The target was UPF0235 protein SAMN02982931_00507 from Bauldia litoralis.

Target sequence: MARCFRVETGAVTVAVRLTPKASRNAMDGVAALSDGRPVAVARVTTPPADGAANKALSLLLAKTFKVPKSAVSIVSGHTSRLKQVRIEGDPDALSEIIAAWPVLS

Starting nanobody, numbered sequentially: QVQLQESGGGLVQPGGSLRLSCAASGRTDNIDAMSWFRQAPGKEREFVATALVSDDWTFYADSVQGRFTVSRDNAKNTVYLQMNSLKPEDTAVYYCAITLDDYDTDEIAYWGQGTQVTVSS

All structures and effects on binding were computed, not measured.

## Mutant 1

Thr99Asn, in the binder's CDR3, was predicted to destabilize the complex. The parent's threonine hydrogen-bonded to target Asp35, whereas the mutant could not be placed reliably. The longer amide may have suited that bond less well than a compact hydroxyl.

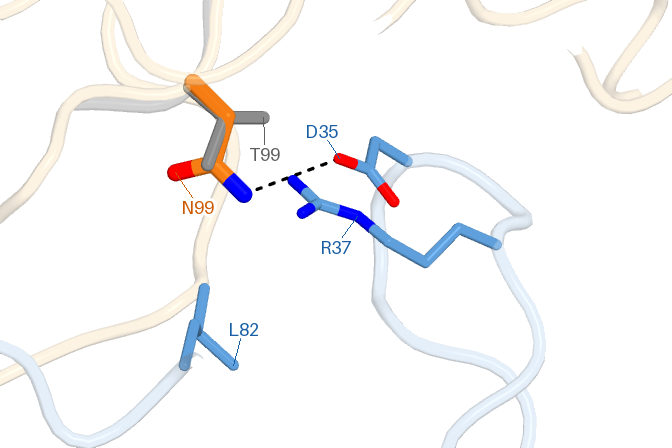
Thr99Asn is shown with the old side chain gray, the new one orange, and target Asp35, Arg37 and Leu82 blue. Dashes in these pictures mark polar contacts in a single prediction; the text counts only contacts that most of the models share.

## Mutant 2

Leu52Phe, in CDR2, was expected to hurt binding greatly. Leucine had rested against target Arg37, and no dependable binding geometry emerged with phenylalanine, whose rigid ring was perhaps too bulky.

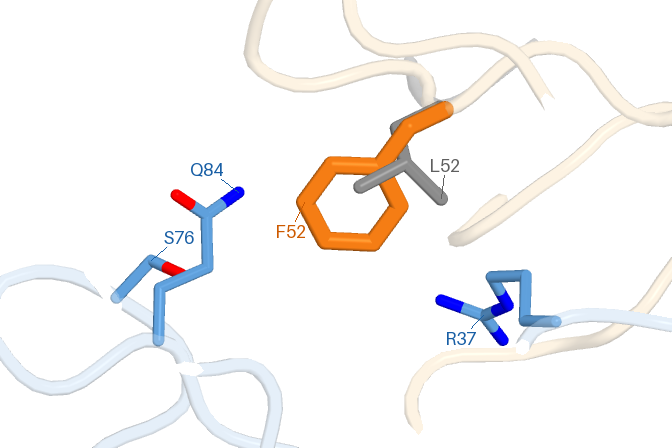
Leu52Phe is shown with target Arg37, Ser76 and Gln84.

## Mutant 3

For Phe59Ile, in CDR2, the predicted effect was negative. The parent's ring lay against target Arg37 and Pro38; the mutant's placement was uncertain. A branched aliphatic group probably substituted poorly for a flat aromatic face.

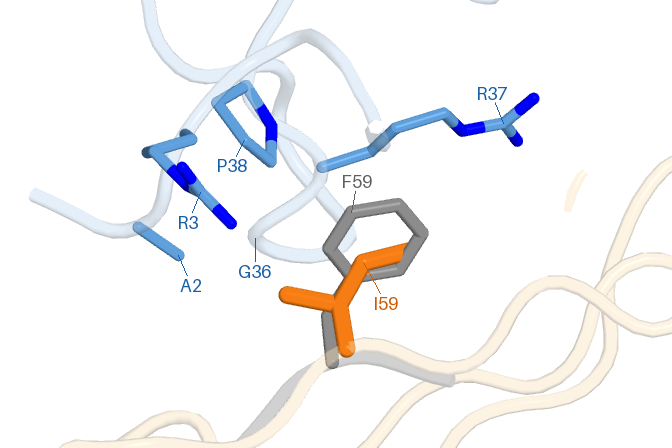
Phe59Ile is shown with target Gly36, Arg37 and Pro38.

## Mutant 4

The CDR2 edit Trp57Tyr was predicted to diminish binding. Tryptophan covered target Cys4, Phe5, Arg6, Thr13, Ala15 and Gln84. Tyrosine yielded no trustworthy structure, possibly because its smaller ring could not span this largely strand-formed surface.

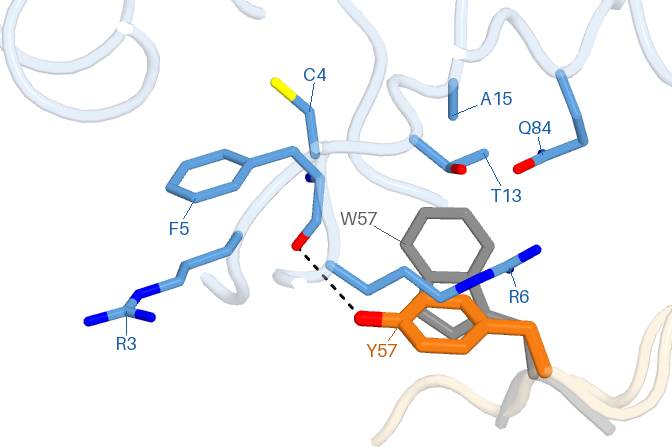
Trp57Tyr is shown with target Cys4, Phe5, Arg6, Thr13, Ala15 and Gln84.

## Mutant 5

Ser54Gln, in CDR2, left predicted binding essentially unchanged and was not kept. Neither side chain touched the target consistently.

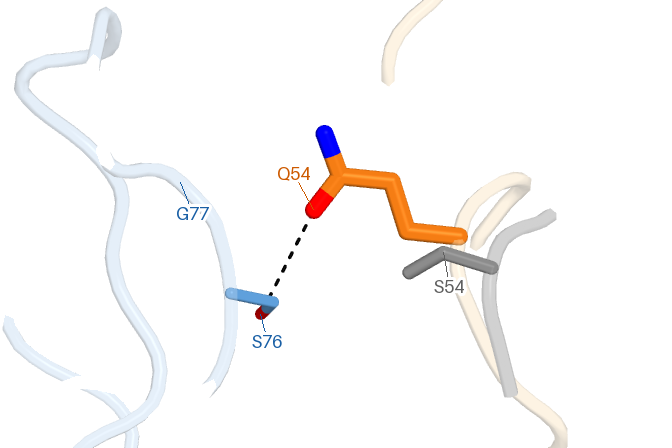
Ser54Gln is shown with target Ser76 and Gly77.

## Mutant 6

Asp104Tyr, in CDR3, was predicted to stabilize the complex, and this mutant became the parent. Both residues hydrogen-bonded to target Arg81 through their backbone, so the contacts did not explain the gain.

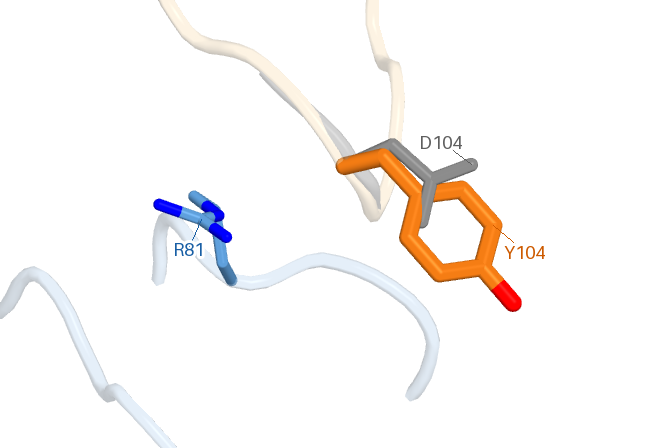
Asp104Tyr is shown with target Arg81.

## Mutant 7

Ser54Thr had a neutral predicted effect, and the parent was retained. Serine only grazed target Gln84, and threonine made no lasting contact, again suggesting a peripheral position.

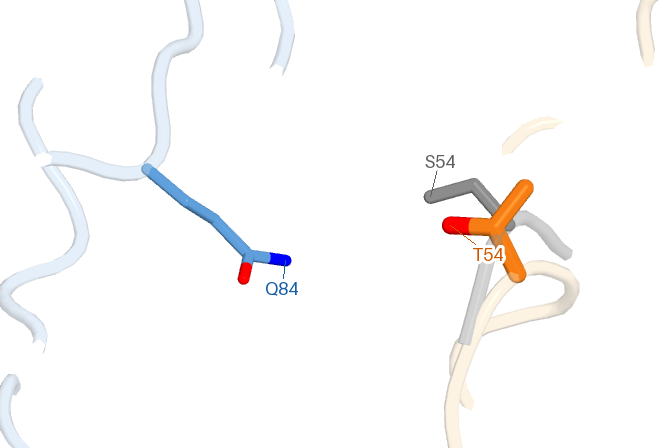
Ser54Thr is shown with target Gln84.

## Mutant 8

Together, Ser35Ala in CDR1 and Tyr104Phe and Glu107His in CDR3 were predicted to diminish binding sharply. In the parent, binder Ser35 brushed target Asp35, the Tyr104 backbone bonded to target Arg81, and Glu107 hydrogen-bonded to target Ser34. The mutant could not be modelled convincingly, and no single edit could be blamed.

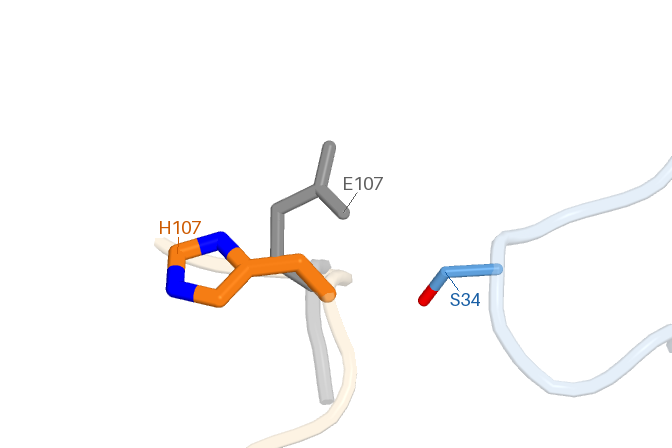
Glu107His is shown with target Ser34.

## Mutant 9

Asp55Tyr, in CDR2, was predicted to boost binding greatly and was carried forward. Aspartate had formed a salt bridge with target Arg6 and a hydrogen bond with Gln84. Tyrosine hydrogen-bonded to Arg6 and lay against it and target Thr13, Val75, Ser76 and Gln84. Covering this strand surface while retaining a polar group probably outweighed the lost charge pair.

Nearby, binder Asp56 exchanged its salt bridge to target Arg6 for a backbone hydrogen bond, and Leu52 reached target Gln84. Less favorably, binder Asp101 lost its hydrogen bond to target Ser80, and Asp32 approached the like-charged target Asp35.

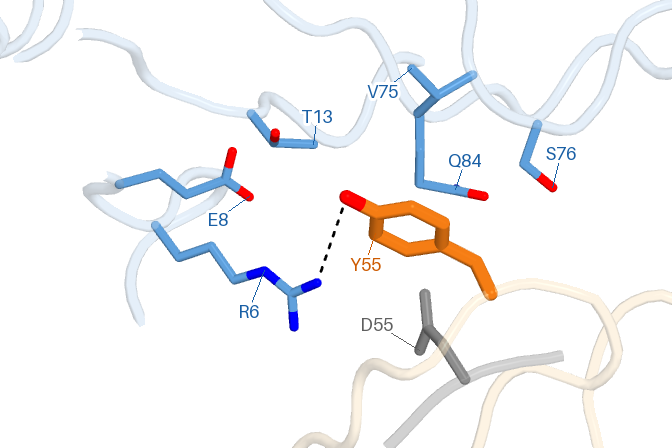
Asp55Tyr is shown with target Arg6, Thr13, Val75, Ser76 and Gln84.

## Mutant 10

The predicted effect of Phe59Arg was strongly negative. The ring that met target Arg37 and Pro38 was gone, and the mutant had no well-defined position on the target. As with isoleucine, losing the aromatic face probably mattered, and repulsion from Arg37 may have added to the cost.

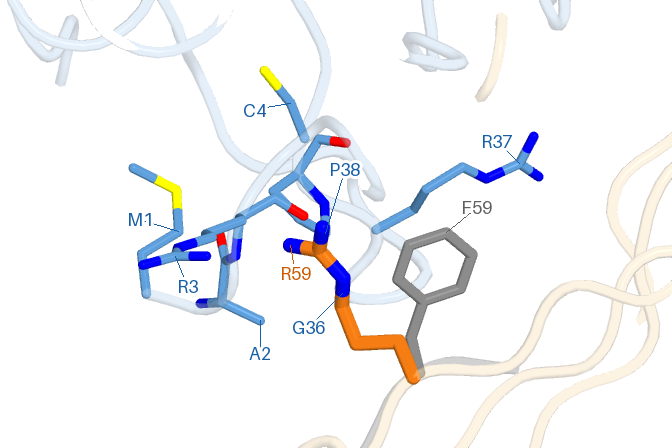
Phe59Arg, laid onto the parent's pose, is shown with target Gly36, Arg37 and Pro38.

## Mutant 11

Tyr103Glu, in CDR3, was predicted to destabilize the complex severely. Tyrosine had nestled among target Pro20, Pro48, Thr79, Ser80, Arg81 and Lys83, hydrogen-bonding to Asn54 and Lys83. Glutamate touched only Thr79. Binder Tyr55 also lost its hydrogen bond to target Arg6, and Leu52 its contact with target Gln84. In this parent, apparently nothing compensated for the missing ring.

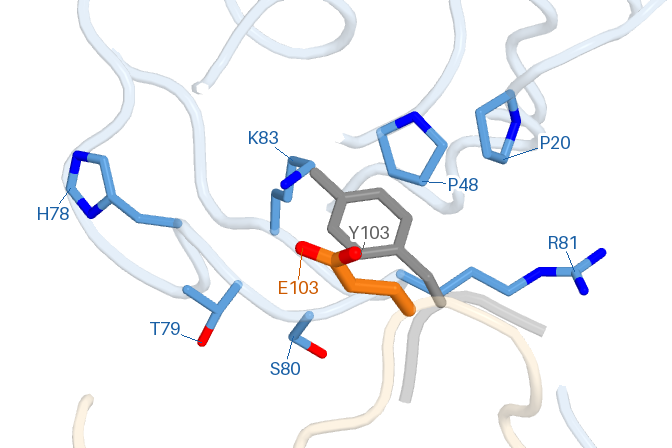
Tyr103Glu is shown with target Pro20, Pro48, Thr79, Ser80, Arg81 and Lys83.

## Mutant 12

Thr99Asn, now in the parent carrying Tyr55 and Tyr104, was expected to hurt considerably. Threonine still hydrogen-bonded to target Asp35, and asparagine again left the arrangement of the complex unresolved, consistent with a preference for the smaller residue.

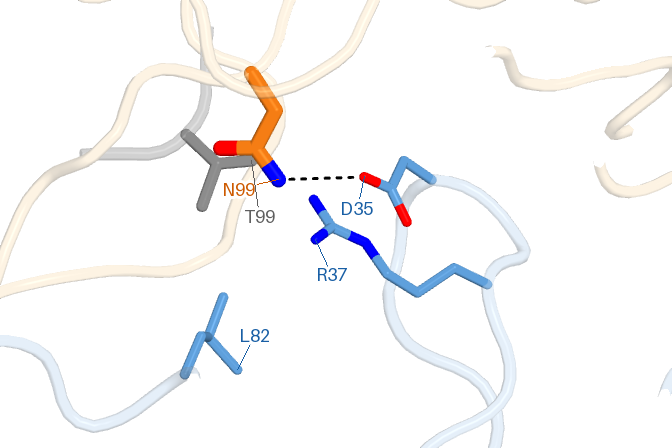
Thr99Asn is shown with target Asp35, Arg37 and Leu82.

## Mutant 13

Tyr55Ser, Phe59Asn and the CDR3 edit Asp101Glu were jointly predicted to diminish binding steeply. Ser55 hydrogen-bonded to target Gln84 but lacked tyrosine's broad coverage. Asn59 bonded to the backbone of target Gly36 instead of lying against Arg37 and Pro38. Glu101 touched target Ser80, as aspartate had, and binder Asp56 reverted to a salt bridge with target Arg6. The new polar contacts plausibly failed to replace the rings, although the edits could not be separated.

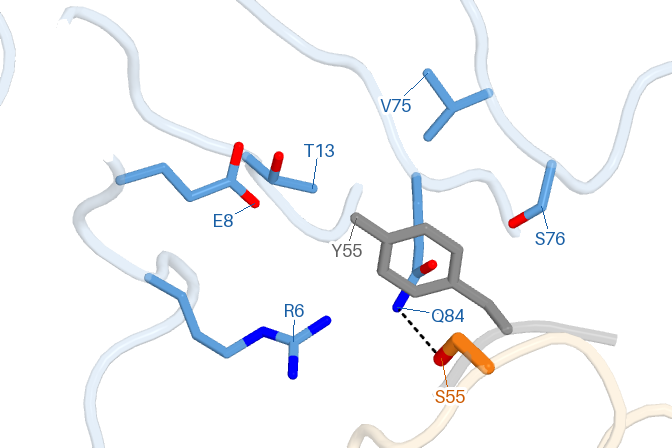
Tyr55Ser is shown with target Arg6, Thr13, Val75, Ser76 and Gln84.

## Mutant 14

The combination of Thr58Glu in CDR2 with Asp101Glu and Tyr103Glu was expected to help, and it became the parent. Binder position 58 had no consistent target contact before or after. Glu101 still touched target Ser80 and added a hydrogen bond to Thr79. Glu103 retained only target Pro48 and Thr79 from tyrosine's site, but binder Tyr104 now reached target Pro20, and Asp106 formed a salt bridge with target Arg81.

Because Tyr103Glu alone had been strongly unfavorable, its effect evidently depended on the accompanying edits. CDR3 may have resettled so that neighbors compensated for the ring, but neither Thr58Glu nor Asp101Glu could be credited individually.

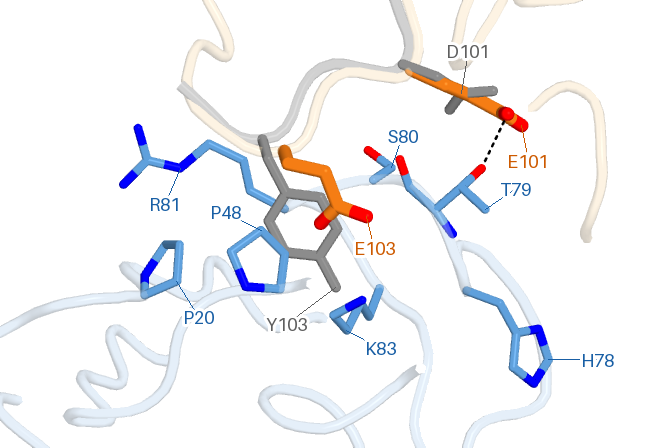
Tyr103Glu and Asp101Glu are shown with target Pro20, Pro48, Thr79, Ser80 and Arg81.

## Mutant 15

Asp32Ile in CDR1, Tyr55Ser and Thr105Tyr in CDR3 together had a large negative predicted effect. The parent's Asp32, though near target Asp35, formed a salt bridge with Arg37 and touched Leu82. Its Tyr55 now hydrogen-bonded to target Arg6, Glu8 and Thr13, while Thr105 only skimmed target Arg81. No credible complex emerged for the mutant. Losing the salt bridge or the Tyr55 ring could have contributed, but neither was isolated.

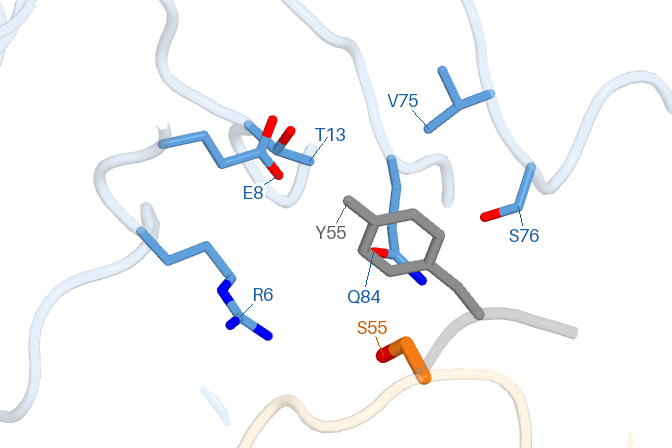
Tyr55Ser is shown with target Arg6, Glu8, Thr13 and Gln84.

## Mutant 16

Asp102Tyr, in CDR3, was predicted to destabilize the complex substantially. Aspartate had shared a backbone-to-backbone hydrogen bond with target Arg81; tyrosine made no persistent contact. Binder Glu101 also left target Ser80, and Asp32 withdrew from target Asp35 and Leu82. Contacts gained by binder Thr99, Tyr104 and Asp106, with target Asp35, Arg81 and Leu33 respectively, apparently did not compensate. Since the lost bond was a backbone one, the edit probably altered the loop's shape.

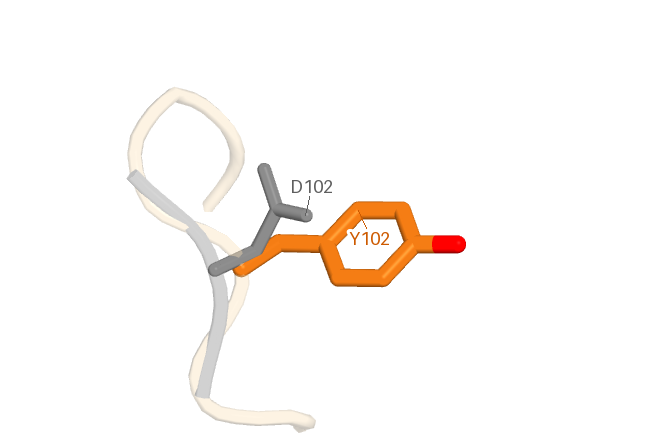
Asp102Tyr is shown with the parent laid onto the mutant's pose and no target residue near enough to draw.

## Mutant 17

Tyr55Pro, Phe59Pro and Thr99Arg were together expected to hurt badly. They removed the rings that met the target around Thr13 and Pro38, along with a threonine that now only lightly touched target Asp35 and Leu82. The mutant's binding mode remained undetermined. The prolines may also have distorted CDR2, but individual effects were unknown.

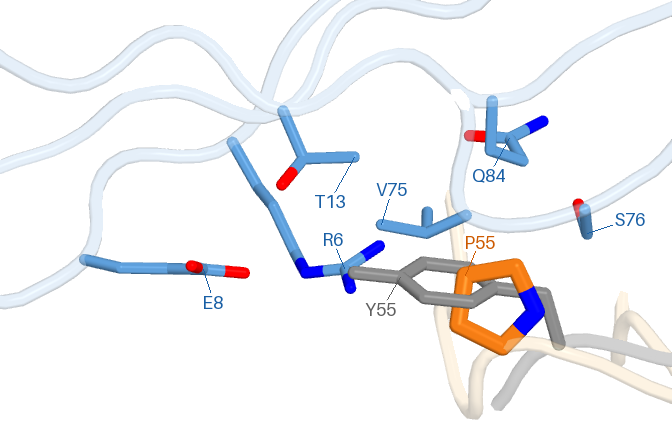
Tyr55Pro is shown with target Arg6, Glu8, Thr13 and Gln84.

## Resulting design

Mutant 14, carrying Asp55Tyr, Thr58Glu, Asp101Glu, Tyr103Glu and Asp104Tyr, was the best overall. It was predicted to bind far better than the starting nanobody, with a confidently modelled interface.

Final sequence: QVQLQESGGGLVQPGGSLRLSCAASGRTDNIDAMSWFRQAPGKEREFVATALVSYDWEFYADSVQGRFTVSRDNAKNTVYLQMNSLKPEDTAVYYCAITLEDEYTDEIAYWGQGTQVTVSS

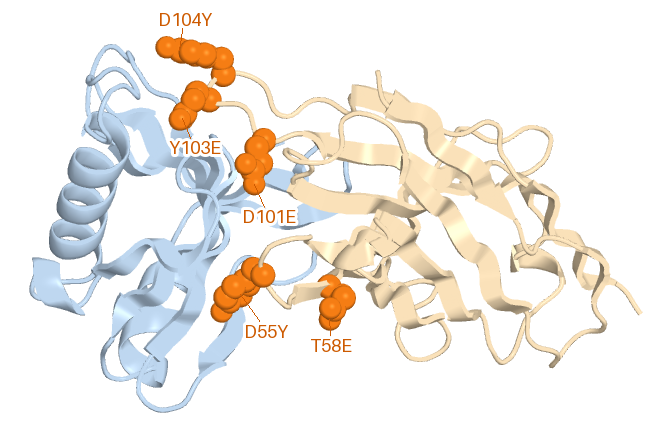
The final complex is shown with the target pale blue, the binder pale orange, and side chains differing from the start as orange spheres.

The predictions favored large aromatics against the target's strands: binder Trp57 over Cys4 to Arg6 and Thr13 to Ala15, and Tyr55, combining coverage with hydrogen bonds, by Arg6, Thr13 and Gln84. Around target Asp35 to Pro38, they favored binder Phe59, a moderately sized Leu52 and a compact Thr99. Binder Asp32 paired with target Arg37, while Phe37, Phe47, Thr50 and Ile108 met target Asp35, though none was tested alone.

At the target's Thr79 to Arg81 loop, the favored CDR3 made backbone bonds through Asp102 and Tyr104 and supplied acidic side chains, with Glu101 bonding to target Thr79 and Asp106 pairing with target Arg17 and Arg81. Binder position 54 mattered little in the edits tried. The predictions argued against replacing the rings at binder positions 55, 57 and 59, enlarging 52 or 99, placing tyrosine at 102, or introducing Glu103 without its companion edits.